Scientist: What stands out at this site is a tryptophan on a beta strand of the target, an F-box associated domain-containing protein from Brassica. Near it sit tyrosines, aliphatic side chains and an arginine. The binder is a small helical protein whose first two helices supply nearly all the contacts.

Target: MLISKRCVNECVVDDVLYSHDRVMNTLRAYDPNQKSWRVVEGVEELLARTICSDWSYTVRYGGNLALLFRRPGEIWCAEISLERRLGGEIWGKLSGVIRF
Starting binder: MSEEKIRLLLEIVINMFNQAYEAFKNGEFDEDVLAILEIANELFAKLEKYGSEALKRLVKERYKKDPNNKFVTKYFEKRLKDRKSSEKLIKFFQ

Co-folded model of the target and the binder:
């Protein structure tokens, strides 16, 4: 079954559709001109912390992307700033974390 | 936790409930809708832990700003008085 979890792991930031691919454990951005997904660079260490979570939620957060997920005994809300570079690459940078 | 962060996280929770409510209104009941409600309920319970007085004020402000969405904010006001399981969320939409 291809998952219609569009409301859990997808969001739009600055007209770009982003998705947290839980199978490959990547953050990806959709390029509508090439009709393909491009992996967001720079967040691999953050995404490694999501592996044991039973869920993740991706949402727009003040012009950035927020990735929410579970850690033992707590929930993380990780704020990711996004930058398009000249080669068409999209880079993410962890700009803050709320743990609660 | 600063009141600004509580306000932003509350907006995320409200958007999750609104997303689930719109799916419910369209007859789209599935595991994704239930997961969203469970996550939103867990986040709200954590927010109650960090600042129940600030949260109460912010919920009331949100209700005043958006009376057409008062069903969801009314749920939050009731939730603050009586901490119950997420299973009642679906009944609250009915």
């Amino acid at each position: 079954m291809l998952i219609s979890k569009r409301c859990v792991n997808e969001c739009v930031v600055d007209d770009v559709l982003y998705s947290h691919d839980r199978v490959m454990n990547t953050l990806r951005a959709y390029d509508p001109n090439q009709k393909s997904w491009r992996v967001v660079e720079g967040v691999e260490e953050l995404l490694a912390r999501t592996i044991c979570s039973d869920w993740s939620y991706t949402v727009r957060y003040g012009g950035n992307l927020a990735l929410l997920f579970r850690r033992p005994g707590e929930i993380w809300c990780a704020e990711i700033s996004l930058e398009r570079r000249l080669g068409g690459e999209i880079w993410g940078k962890l700009s803050g974390v709320i743990r609660f | 936790m600063s009141e600004e962060k509580i306000r932003l996280l509350l907006e995320i929770v409200i958007n999750m409930f609104n997303q689930a409510y719109e799916a419910f209104k369209n007859g789209e009941f599935d595991e994704d809708v239930l997961a969203i409600l469970e996550i939103a309920n867990e986040l709200f319970a954590k927010l109650e832990k960090y600042g129940s007085e600030a949260l109460k004020r912010l919920v009331k402000e949100r209700y005043k700003k958006d009376p057409n969405n008062k069903f969801v904010t009314k749920y939050f006001e009731k939730r603050l008085k009586d901490r119950k399981s997420s299973e009642k969320l679906i009944k609250f939409f009915q």

Colleague: That tryptophan is W55, and the arginine is R70. In the starting model, binder I39 packs against W55, and binder E42 forms a salt bridge with R70. L9 and L43 cover greasy residues such as I75 and F100, while Q19 hydrogen-bonds to Y57. All of this is computed, the structures and the binding outcomes alike; nothing here is a measurement.

Scientist: Trial 1 is A35K, on binder helix 2. A35 has no steady contact with the target. What does a long, charged side chain do there?

Colleague: The mutation is predicted to be neutral, so the starting design remains the running best. K35 does find partners, a salt bridge with target D54 and packing on W55. Perhaps the salt bridge gains little because both charges must give up water to form it.

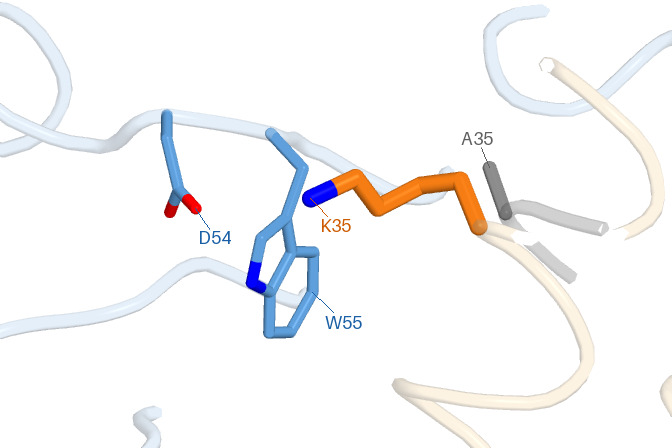
A35K, with the old side chain in gray, the new one in orange and target residues D54 and W55 in blue. The close-ups each come from a single predicted structure, whose polar contacts are dashed; the text counts only contacts that most of the models share.

Scientist: Trial 2 is L8P/L9P/L43F. On helix 1, L8 packs on target Y61, and L9 on C77, I98 and F100. On helix 2, L43 covers L68, I75 and F100.

Colleague: Strongly deleterious, by prediction, and the starting design stays. The model no longer places the binder reliably, so there are no new contacts to read. Two prolines in a row probably disrupt helix 1, since proline lacks the backbone hydrogen a helix uses, but L43F can't be cleared of blame.

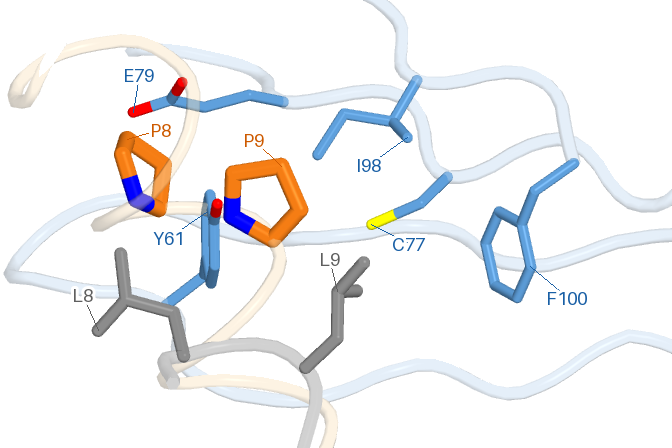
L8P and L9P, laid onto the earlier design's pose, with target residues Y61, C77, E79, I98 and F100.

Scientist: Trial 3 moves to the edge with M1R/K5S/Y50V. M1, in the loop before helix 1, packs on F100; K5, on helix 1, lies on I98; Y50, on helix 2, also packs on F100.

Colleague: No real change is predicted, and the running best stands. S5 still rests on I98 and reaches F100, while R1 and V50 make only fleeting contact, with R99 and F100 respectively. This edge seems to contribute little, though offsetting effects could look the same.

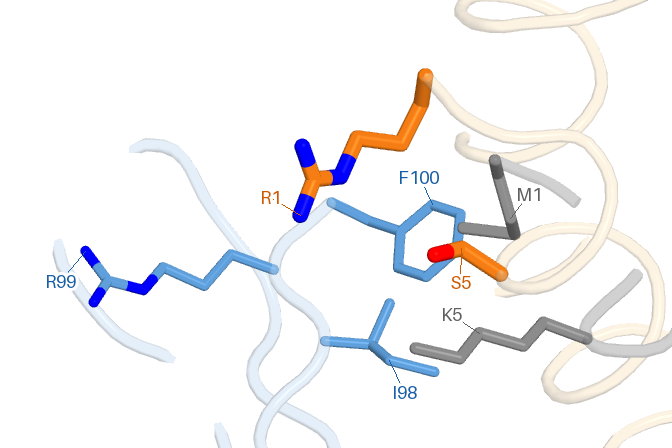
M1R and K5S, with target residues I98, R99 and F100.

Scientist: Trial 4 is M16W/Y50M. M16 sits on helix 1 against Y57, and Y50 is again the residue on F100.

Colleague: This pair is predicted to be neutral as well, so neither mutation is kept. W16 covers both W55 and Y57, and M50 stays on F100. But the binder shifts, and Q19 loses its hydrogen bond to Y57 while L43 leaves L68. The added aromatic surface may simply be offset by those losses.

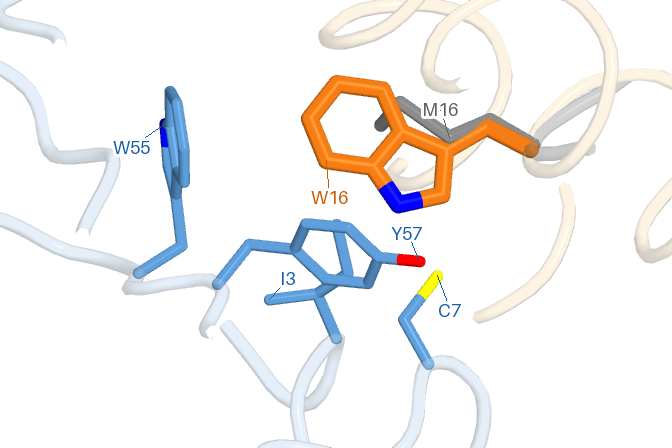
M16W, with the old binder laid onto the new pose and target residues I3, C7, W55 and Y57.

Scientist: Trial 5 is I39M/E42F/K46T, all on helix 2. I39 packs on W55, E42 pairs with R70 and touches I75, and K46 lies along I75 and F100.

Colleague: The combination is predicted to be deleterious, and the starting design is still the one to build on. M39 keeps W55, F42 keeps I75, and T46 keeps only F100. Phenylalanine can't form a salt bridge with R70, which may be part of the cost, but the three mutations aren't separated.

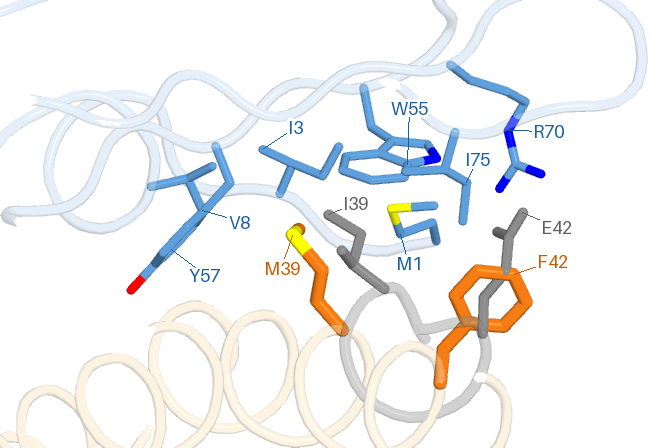
I39M and E42F, with target residues M1, I3, V8, W55, Y57, R70 and I75.

Scientist: Trial 6 is M16F/I39V/L43Y. The old residues are M16 on Y57, I39 on W55, and L43 on L68, I75 and F100.

Colleague: A large loss is predicted, so all three are dropped. The model finds no dependable placement for this variant. Tyrosine at 43 is bulkier and more polar than leucine, which may suit that greasy patch poorly; still, any of the three could be responsible.

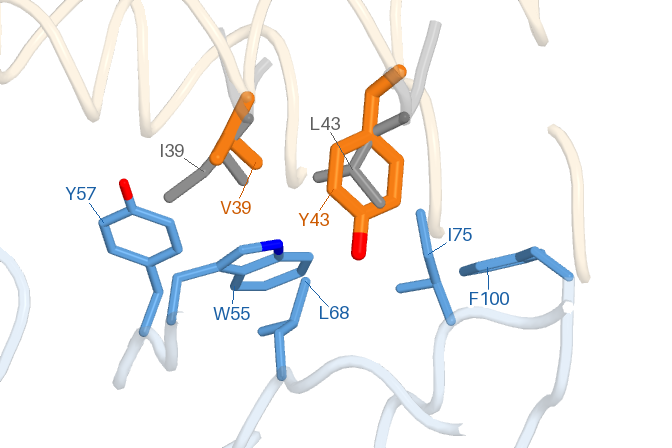
L43Y and I39V, with target residues W55, Y57, L68, I75 and F100.

Scientist: Trial 7 is V33M/I36T, near the start of helix 2. V33 has no steady contact, and I36 only grazes target V8.

Colleague: This one is predicted to be beneficial, and it becomes the running best. M33 now packs on V8, while T36 hydrogen-bonds to W55 and packs on Y57. The gain comes even though E42 loses its salt bridge with R70. A small polar side chain beside W55 may help, but the pair is tested only together.

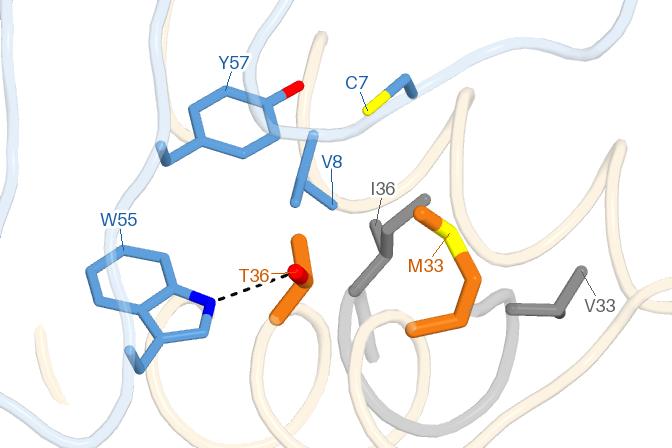
I36T and V33M, with target residues C7, V8, W55 and Y57.

Scientist: Trial 8 builds on that design with a single mutation, I39N. I39 now packs on W55, R70 and I75.

Colleague: It is predicted to be beneficial in its own right, and N39 is carried forward. Asparagine keeps all three packing contacts and adds a hydrogen bond to R70. E42 also regains its salt bridge there. The likely reason is that R70 gets a polar partner where isoleucine offers none.

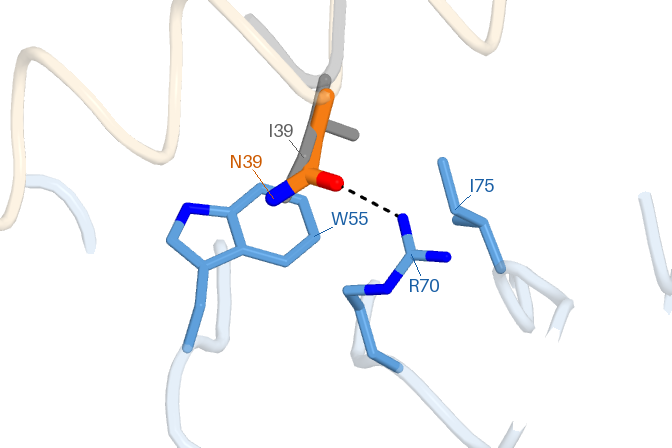
I39N, with target residues W55, R70 and I75.

Scientist: Trial 9 is L8Y/N15M/T36V. L8 packs on Y61. N15, also on helix 1, hydrogen-bonds to Y57 and packs on V59. T36 has its hydrogen bond to W55 and its packing on Y57.

Colleague: Together they are predicted to be deleterious, so the trial 8 design stays the running best. Y8 spreads over Y61, C77, E79 and I98, M15 covers V59 and Y61, and V36 touches V8 and Y57. More surface is covered, yet neither M15 nor V36 can replace the lost side-chain hydrogen bonds. That may explain the drop, though no single mutation is isolated.

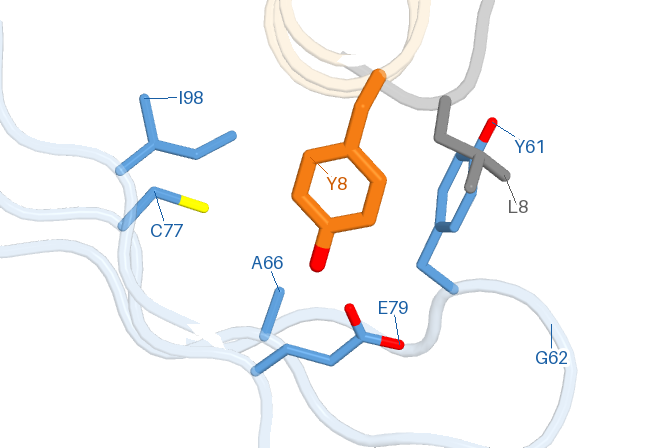
L8Y, with target residues Y61, G62, A66, C77, E79 and I98.

Scientist: Trial 10 returns to A35K, now in the improved background, where A35 packs on W55.

Colleague: Again it is predicted to be neutral, and alanine stays. K35 packs on D54 and W55, with a salt bridge to D54 and a hydrogen bond to that residue's backbone. As before, the cost of stripping water from the charges may cancel the gain.

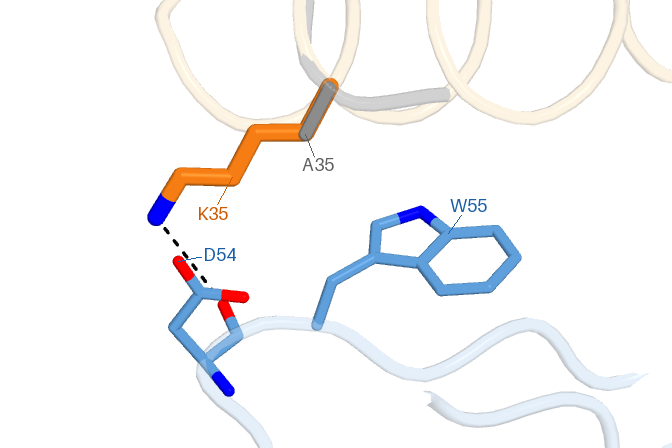
A35K, with target residues D54 and W55.

Scientist: Trial 11 is N18D, on helix 1. N18 has no steady contact with the target.

Colleague: Neither has D18, and the prediction is neutral; N18 is kept. A residue that stays clear of the target has little to offer directly.

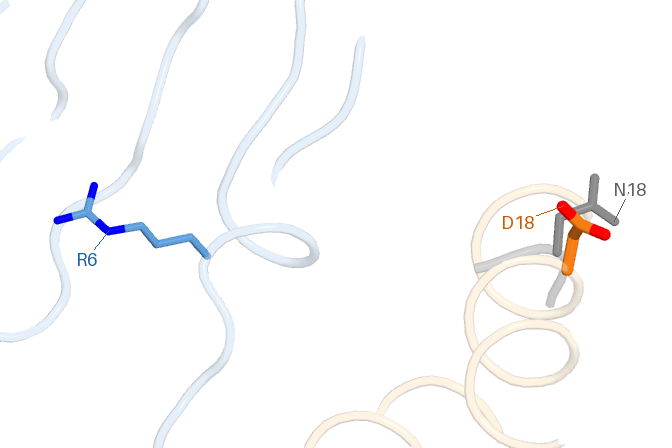
N18D, with target residue R6.

Scientist: Trial 12 is L8M/N15K/A20V, all on helix 1. L8 lies on Y61, N15 hydrogen-bonds to Y57 and packs on V59, and A20 touches nothing steadily.

Colleague: The trio is predicted to be beneficial and becomes the running best. M8 keeps Y61 and adds E79. K15 keeps V59 and trades the Y57 hydrogen bond for one to the backbone of R60. V20 still makes no steady contact, while the unchanged D32 gains a salt bridge with R22. Long, flexible side chains at 8 and 15 may reach more of the sheet, but the credit can't be divided.

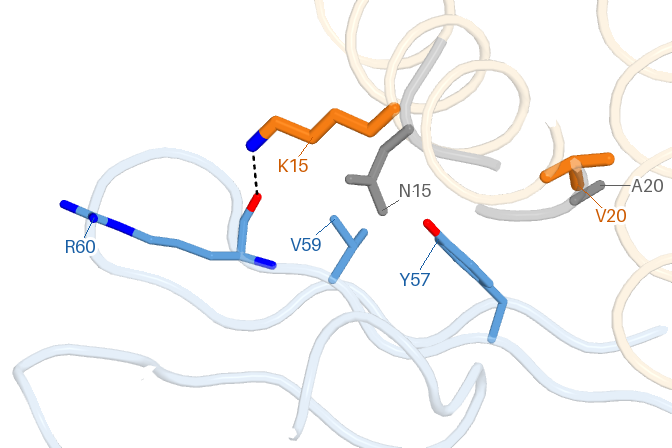
N15K and A20V, with target residues Y57, V59 and R60.

Scientist: Trial 13 is E4H/D32E/A35K. E4, on helix 1, has no steady contact; D32, on helix 2, packs on V8 and pairs with R22; A35 packs on W55.

Colleague: The predicted effect is neutral, and the trial 12 design stands. H4 only brushes Y61. E32 keeps V8 but loses the R22 salt bridge, and K35 packs on W55 and hydrogen-bonds to the backbone of D54. That salt bridge may matter little, unless another mutation makes up for it.

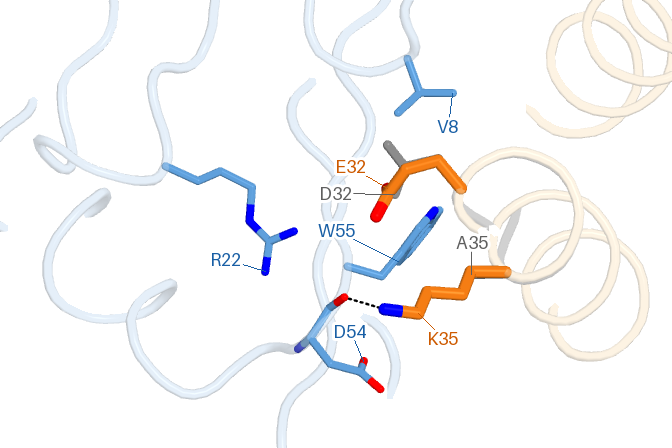
D32E and A35K, with target residues V8, R22, D54 and W55.

Scientist: Trial 14 is Q19M alone. Q19, on helix 1, hydrogen-bonds to Y57 and packs on it.

Colleague: This single mutation is predicted to be strongly deleterious, so glutamine stays. M19 turns to target R6 and V8. D32 loses both its contacts, and M16 leaves W55. T36 and N39 pick up hydrogen bonds to Y57, but evidently that isn't enough. Methionine's side chain can't replace glutamine's hydrogen bond, the likeliest root of the loss.

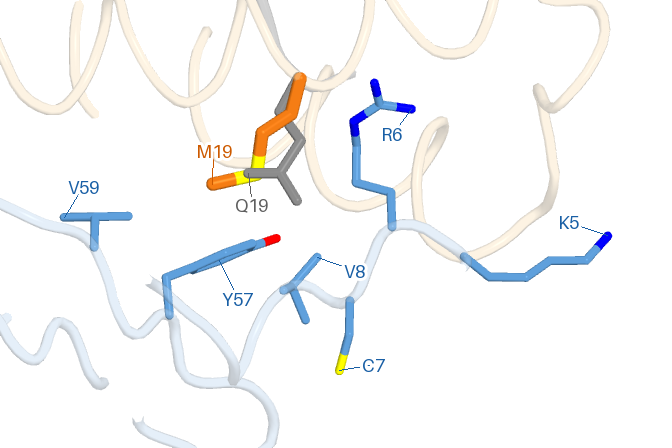
Q19M, with target residues K5, R6, C7, V8, Y57 and V59.

Scientist: Trial 15 is N18S/A35K. N18 still has no steady contact, and A35 packs on W55.

Colleague: Nothing moves in the prediction; it is neutral, and the running best is unchanged. S18 stays clear of the target, and K35 again packs on D54 and W55 and pairs with D54. The same charge-and-water trade-off would fit.

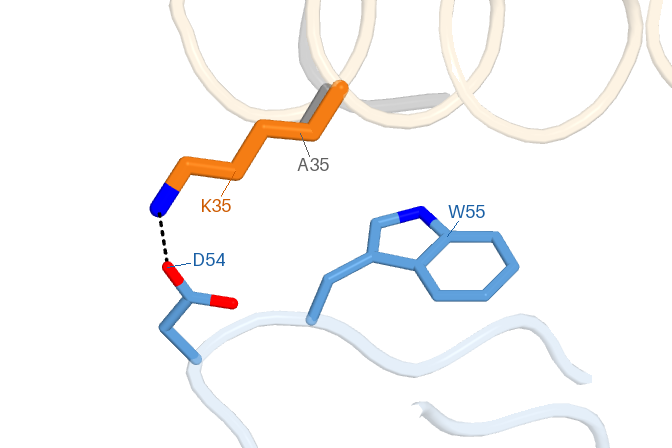
A35K, with target residues D54 and W55.

Scientist: Trial 16 is N39D. N39 packs on W55 and I75 and hydrogen-bonds to R70. Would a negative charge suit that arginine better?

Colleague: The prediction is strongly deleterious, and N39 is retained. D39 does form salt bridges with R6 and R70, plus a hydrogen bond to W55. But it leaves I75, the binder shifts, M8 loses E79 and L9 loses I98. The new contacts alone would suggest a gain, so they don't explain the result; the cost of burying a charge is one possibility.

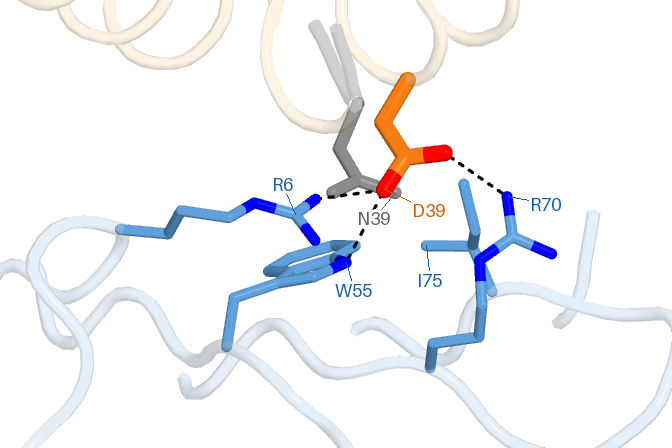
N39D, with target residues R6, W55, R70 and I75.

Scientist: Trial 17 is K15V/D32W/N39F. K15 packs on V59 and hydrogen-bonds to the backbone of R60, D32 touches V8 and pairs with R22, and N39 has the contacts just described.

Colleague: Taken together, they are predicted to be neutral, so the trial 12 design remains the running best. V15 keeps V59; W32 covers V8, N9, W55 and Y57; F39 spreads over W55, L68, F69, R70 and I75. Wider aromatic packing may be making up for the lost polar contacts.

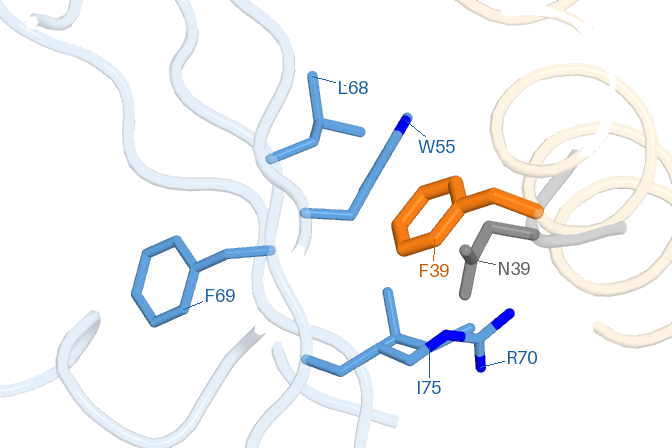
N39F, with target residues W55, L68, F69, R70 and I75.

Scientist: So which design finishes on top?

Colleague: The trial 12 design, carrying L8M, N15K, A20V, V33M, I36T and I39N. It is predicted to be far better than the start.

Final binder: MSEEKIRMLLEIVIKMFNQVYEAFKNGEFDEDMLATLENANELFAKLEKYGSEALKRLVKERYKKDPNNKFVTKYFEKRLKDRKSSEKLIKFFQ

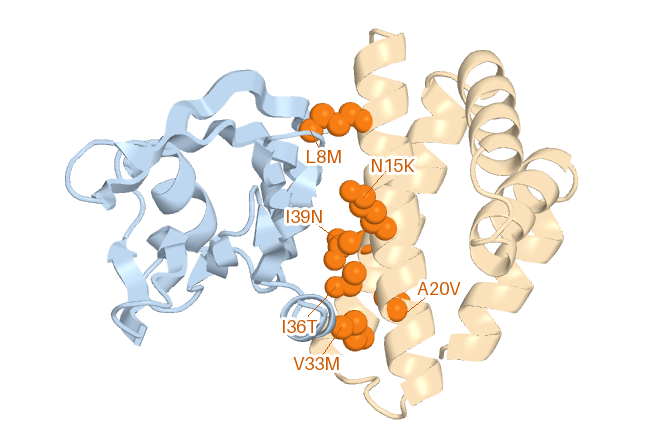
The whole final complex, target in pale blue and binder in pale orange, with the side chains that differ from the start as orange spheres.

Scientist: What does this target want from a binder, then?

Colleague: The predictions favor greasy packing with a few well-placed polar groups. Q19 has the clearest case: keep a side chain that can hydrogen-bond to Y57, because methionine alone is costly. At 39, facing W55, R70 and I75, uncharged asparagine beats isoleucine, and aspartate is poor. Phenylalanine is tolerated there, but only alongside other changes.

Scientist: And the rest of the interface?

Colleague: Threonine at 36 and methionine at 33 look good as a pair, as do methionine at 8 and lysine at 15 within their trio. Keep leucine at 9 and 43 against the greasy patch around I75 and F100, and avoid prolines within helix 1. Aromatics at 43 appear only in failing combinations, so the doubt there remains. Glutamate at 42 is a sensible partner for R70, though its salt bridge isn't indispensable. Lysine at 35 repeatedly reaches D54 or its backbone without a predicted gain: an extra contact is not, by itself, a better binder.